# Fitting a Minibinder to a Thiomonas Immunity Protein

A phenylalanine, the first of six in a row, marked the binding site on the target, a Rap1a/Tai family immunity protein from Thiomonas. Facing it was a three-helix minibinder of 65 residues. All structures and binding effects were computed from modelled interfaces, not measured.

Target sequence: MNILQRWRAIGGQKMGSKKLSFLFCITFFFFFFVNKSAQADSHELTTTNMYYTLKNINDLSYSFWQGYVEGVAETSPIYCPPAGNTVGQNVQIVVNWLGSHPKVWIMPPSIAASLALNDAYPCKNK

Starting binder: SELMKKVEVELKKVYKKHVKDNPKVMKRVIKKIKNGEESQMTEEETQALIDLMQLFYDKLKELLA

That phenylalanine, target Phe28, lay against the binder's helix 3. Each variant was made from, and compared with, the best design so far, called the reference. The starting design held that role until a variant scored above it.

## 1. L11W and Q54L

Together, L11W and Q54L greatly reduced predicted binding. In the reference, binder Leu11 in helix 1 rested against target Phe32, and binder Gln54 in helix 3 hydrogen-bonded to target Asn118. The variant could not be placed reliably. Either tryptophan's bulk or leucine's lack of a hydrogen-bonding side chain could have been responsible.

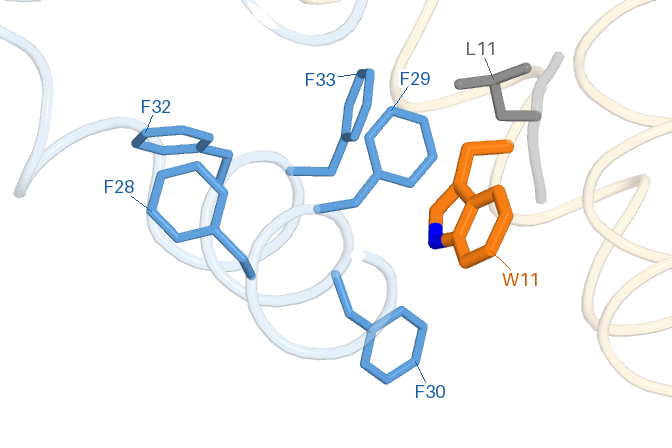
L11W, with the old side chain in gray, the new one in orange, and target residues including Phe32 and Phe33 in blue. Throughout, dashed lines are the polar contacts of just the one model drawn; some don't hold up in repeat predictions, and the text doesn't count them.

## 2. I50T and Q54N

The variant carrying I50T and Q54N scored far below the reference. These helix 3 positions had contacted target Pro77 and Asn118, respectively, but now no binding mode was dependable. Threonine offers less nonpolar surface than isoleucine, and asparagine has less reach than glutamine, so both contacts may have suffered.

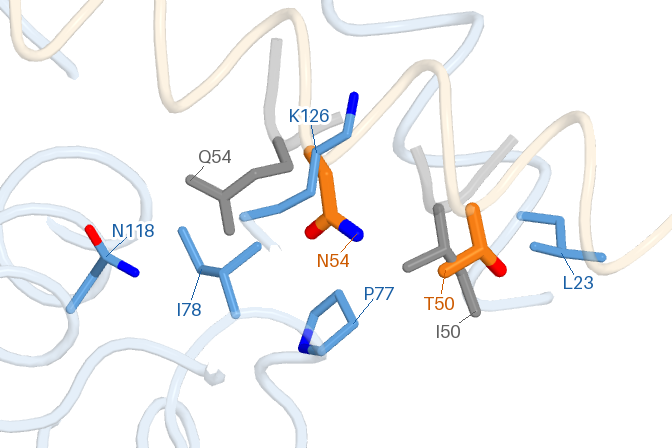
Q54N and I50T, with target Pro77, Ile78 and Asn118.

## 3. S1A, L3R and E43D

Predicted affinity decreased sharply with S1A, L3R and E43D. The binder's terminal Ser1 had no lasting partner, its Leu3 in helix 1 met target Ile106, and its Glu43 in helix 3 formed a salt bridge with target Lys18. The new arrangement was uncertain. Arginine may have suited the nonpolar contact poorly, but its effect was not isolated.

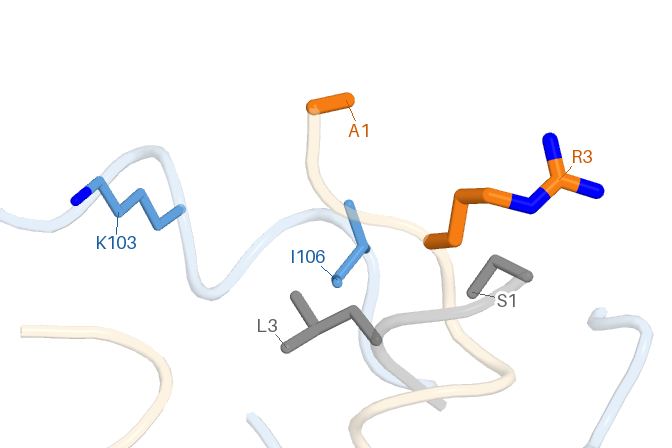
L3R and S1A, with target Lys103 and Ile106.

## 4. S39E

S39E left predicted binding essentially unchanged and was not kept. Ser39, in a binder loop, had made a backbone hydrogen bond to target Lys19, which the glutamate only grazed. The contact of binder Phe56 with target Phe29 also disappeared, as did the hydrogen bond from binder Tyr57 to target Ser114. These interactions therefore appeared dispensable.

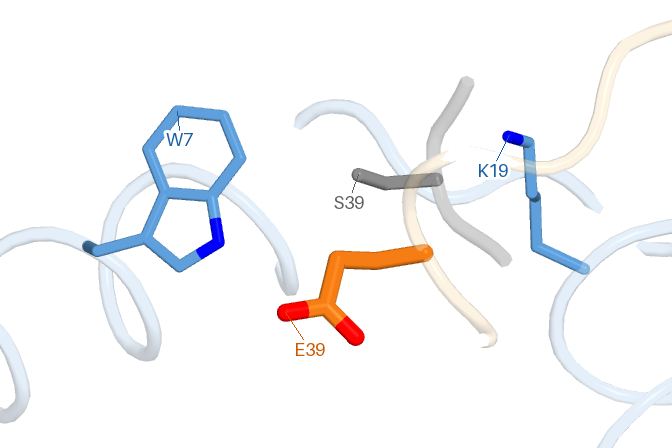
S39E, with target Trp7 and Lys19.

## 5. Y57M and L60F

With Y57M and L60F in helix 3, the design was expected to be a much weaker binder. Its Tyr57 had sat among target Phe28, Ile78, Ser114 and Leu115, and its Leu60 against target Met107 and Leu115. No trustworthy complex emerged. Both new residues were hydrophobic, suggesting a problem of shape in one or both.

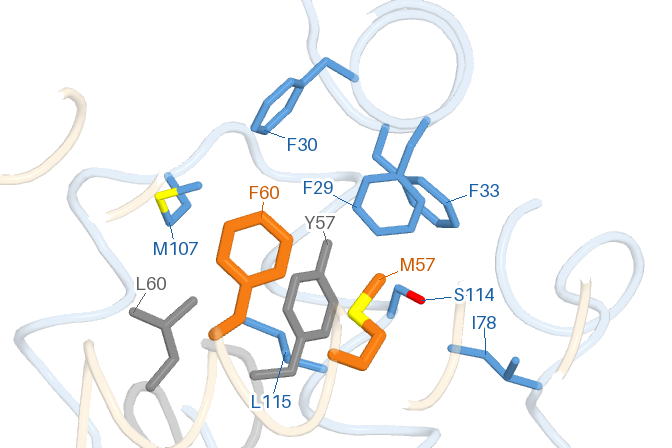
Y57M and L60F, with target Ile78, Met107, Ser114 and Leu115.

## 6. L52I and M53S

The pair L52I and M53S reduced predicted binding. In binder helix 3, Leu52 had no consistent contact, whereas Met53 reached target Phe24, Cys25, Pro77 and Ile78. The variant's placement was unclear, but a small, polar serine would probably fill that largely nonpolar patch poorly.

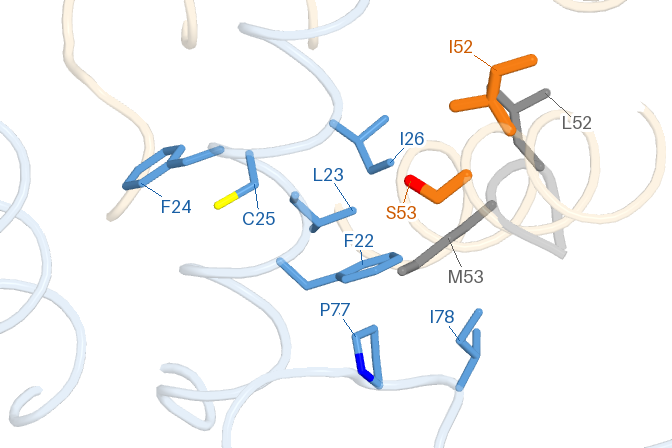
M53S and L52I, with target Phe24, Cys25, Pro77 and Ile78.

## 7. E8Q and Y57D

A large decrease in predicted affinity followed E8Q and Y57D. Binder Glu8 in helix 1 had no regular partner, while Tyr57 had occupied the pocket lined by target Phe28, Ile78 and Leu115. Burying a charged aspartate there would probably be costly, although no reliable structure confirmed this.

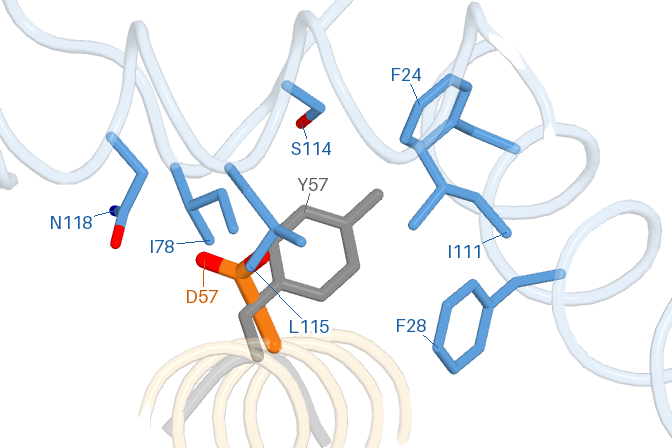
Y57D, overlaid on the reference pose, with target Phe28, Ile78 and Leu115.

## 8. T46I and M53E

Combining T46I and M53E put the variant far below the reference. Binder Thr46 in helix 3 had touched target Phe22, and the new contacts could not be assigned. As in variant 6, a polar residue replaced binder Met53, consistent with a need for nonpolar bulk there.

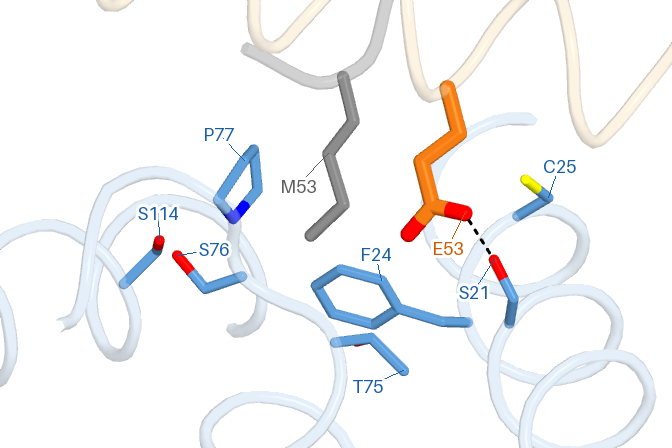
M53E, with target Phe24, Cys25 and Pro77.

## 9. G36W, S39L and Q54W

Predicted binding was greatly reduced by G36W, S39L and Q54W. The binder's loop residues Gly36 and Ser39 had made backbone hydrogen bonds to target Arg6 and Lys19, and its Gln54 had bonded to target Asn118. The variant found no convincing orientation. Larger side chains may have distorted the loop or crowded helix 3.

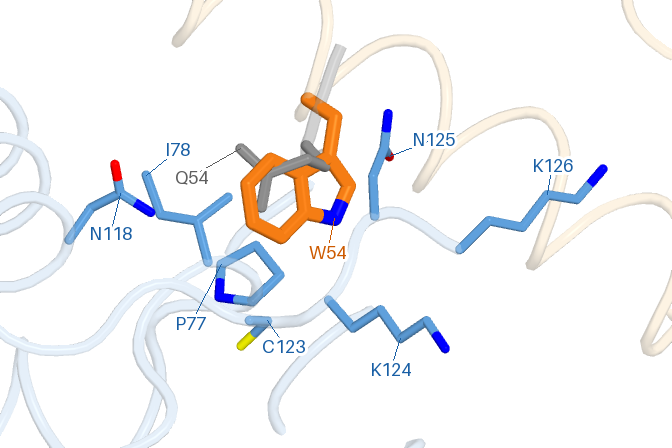
Q54W, with target Pro77, Ile78 and Asn118.

## 10. M53G, Q54V and A65P

The replacements M53G, Q54V and A65P lowered predicted affinity steeply. The binder's terminal Ala65 had only brushed target His101 and Lys103, whereas its Met53 and Gln54 were well engaged. The new interface was unresolved. Loss of the methionine's packing and the glutamine's hydrogen bond could explain the result, and glycine also tends to loosen helices.

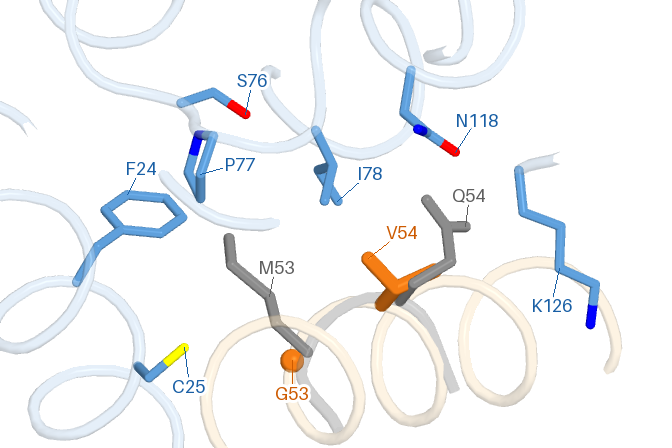
M53G and Q54V, overlaid on the reference pose, with target Phe24, Pro77 and Asn118.

## 11. F56P

F56P alone scored far below the reference. Binder Phe56 had lain against target Phe28 and Phe29, and the variant had no well-defined fit. Proline lacks both an aromatic ring and a backbone amide hydrogen, so it probably disturbed helix 3 as well as the packing.

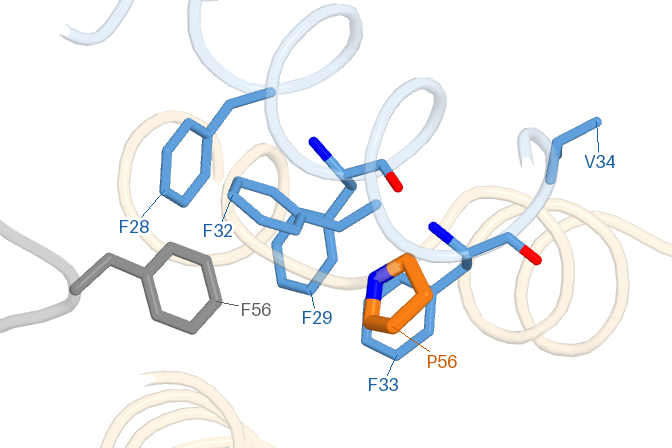
F56P, overlaid on the reference pose, with target Phe28 and Phe29.

## 12. E43V and L64F

The variant with E43V and L64F was expected to be a weaker binder. Its geometry was uncertain, but valine could not keep the salt bridge to target Lys18. Binder Leu64, at the end of helix 3, had nestled among target Lys103, Val104 and Met107, where a rigid ring may have fitted less well.

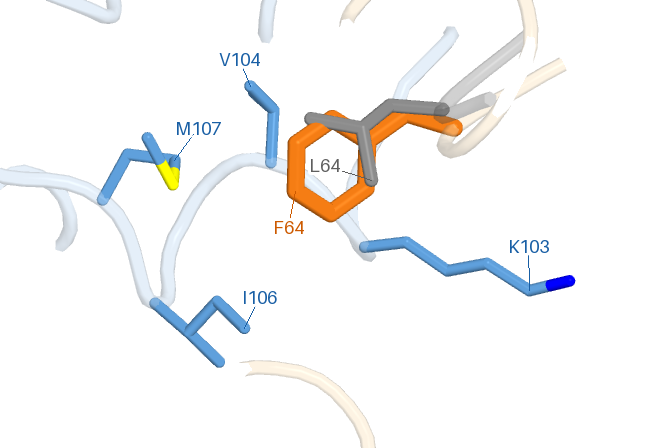
L64F, with target Lys103, Val104 and Met107.

## 13. D58E and L64W

D58E with L64W greatly decreased predicted affinity, leaving the starting design as the reference. Binder Asp58 in helix 3 had no persistent contact, and the variant could not be positioned with confidence. This second setback with an aromatic residue at binder position 64 suggested limited room beside target Val104 and Met107.

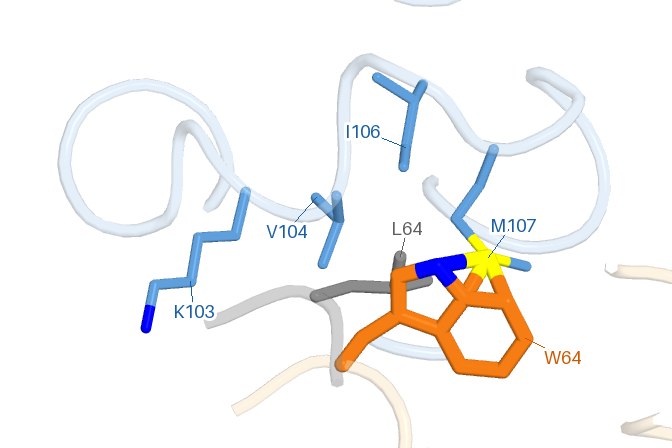
L64W, with target Lys103, Val104, Ile106 and Met107.

## 14. Y57I

Y57I improved predicted binding, and this variant became the reference. Isoleucine gave up the hydrogen bond to target Ser114 but still contacted target Phe28, Ile78, Ser114 and Leu115, and added Asn118. Binder Ile33 in helix 2 newly met target Phe30, and binder Lys61 hydrogen-bonded to target Asn118. A smaller nonpolar side chain apparently let the binder settle more favorably.

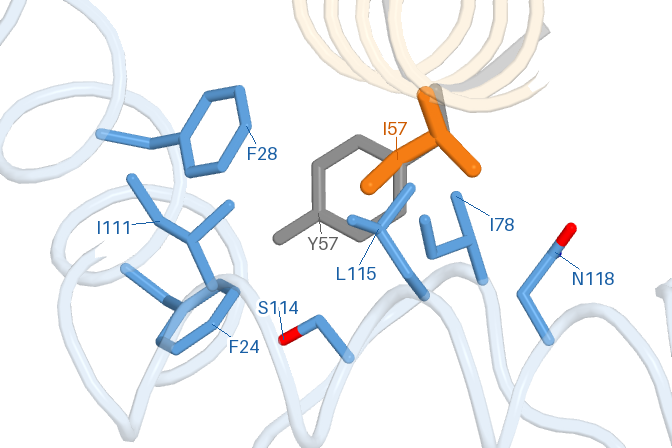
Y57I, with target Phe28, Ile78, Ser114, Leu115 and Asn118.

## 15. L52W

L52W scored far below the new reference and was discarded. Binder Leu52 had just skimmed target Phe29, whereas tryptophan pressed against Phe29 and Phe33. The binder shifted: its Met4 gained target Phe31 and its Met53 gained target Phe28, but its Ile33 left target Phe30 and its Ile57 left target Ser114. The added packing may have come at the expense of a better overall fit.

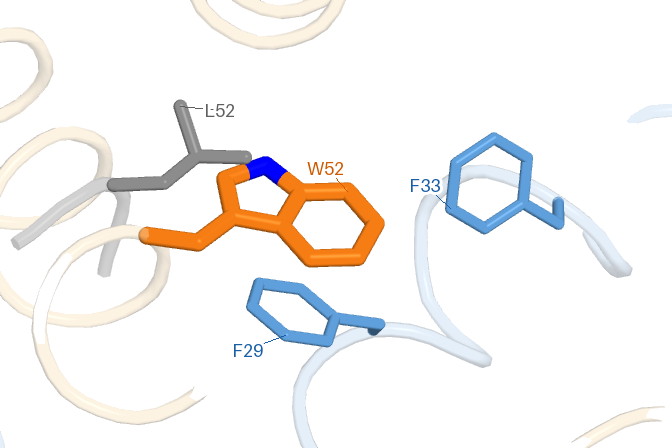
L52W, with target Phe29 and Phe33.

## 16. M41L and I57M

Predicted affinity increased with M41L and I57M, and both were carried forward. As the binder moved, its loop residue 41 exchanged target Phe22 for Leu23. Its Met57 kept target Ile78, Ser114 and Leu115, trading Phe28 and Asn118 for Phe29. Binder Tyr15 gained target Phe30, while binder Ile33 and Phe56 lost target Ile26 and Phe33, respectively.

Neither replacement could be credited alone. Methionine was evidently acceptable at position 57, however, so variant 5 may have suffered from L60F or from that particular combination.

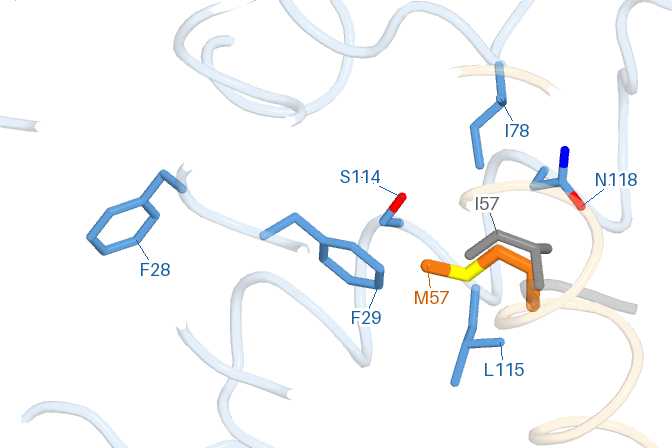
I57M, with target Phe29, Ile78, Ser114 and Leu115.

## 17. Y15R, E43D and T46I

The variant bearing Y15R, E43D and T46I scored above the reference and replaced it. Binder Tyr15 in helix 1 had leaned on target Phe30, whereas arginine only grazed target Phe33. Binder position 43 lost its salt bridge, by then with target Lys19, and position 46 had no stable contact before or after. The binder shifted again, parting its Leu41 from target Leu23 and its Ala65 from target His101. These contacts did not explain the improvement.

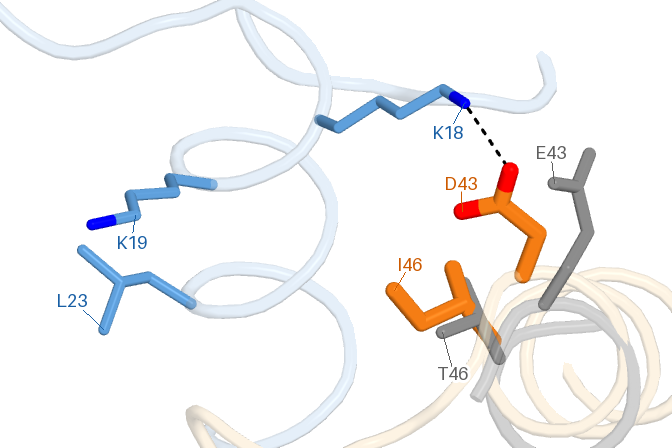
T46I and E43D, with target Lys18, Lys19 and Leu23.

## The resulting design

Variant 17 was the best overall and was expected to bind far more strongly than the starting design, from which it differed by Y15R, M41L, E43D, T46I and Y57M.

Final binder: SELMKKVEVELKKVRKKHVKDNPKVMKRVIKKIKNGEESQLTDEEIQALIDLMQLFMDKLKELLA

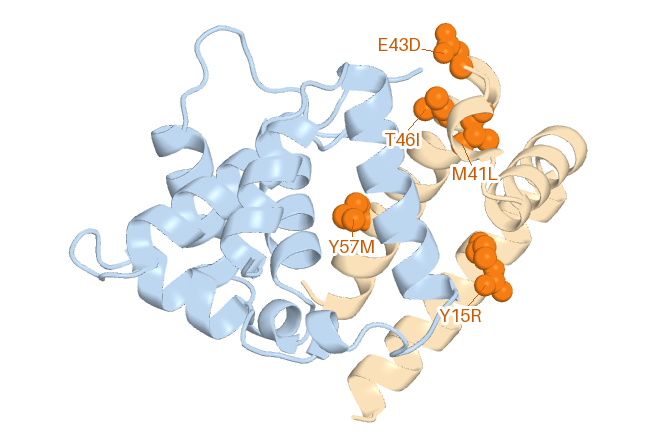
The final complex, with the target in pale blue, the binder in pale orange, and side chains that differ from the start as orange spheres.

## What the predictions favored

The predictions favored a largely nonpolar face on binder helix 3. Its Ile50 and Met53 covered target Pro77, its Met53 and Phe56 met target Phe28, and its Leu60 and Leu64 flanked target Met107. At binder position 57, facing target Ile78, Ser114 and Leu115, isoleucine outscored tyrosine, and methionine served in the best designs. Polar links joined binder Gln54 to target Asn118 and binder Lys61 to target Asp119.

Further hydrophobic support came from binder Leu3 and Met4 near target Ile106, and from binder Leu11 and Ile33 along the target's phenylalanine run. The salt bridge at binder position 43 was dispensable.

In the binder, the predictions disfavored tryptophan at 52 and proline at 56. Evidence from combined replacements also argued, less firmly, against polar or tiny residues at 53, replacing Gln54, aspartate at 57, and aromatic rings at 60 or 64. Even on this aromatic-rich surface, predicted binding seemed to depend more on well-fitted nonpolar side chains than on larger ones.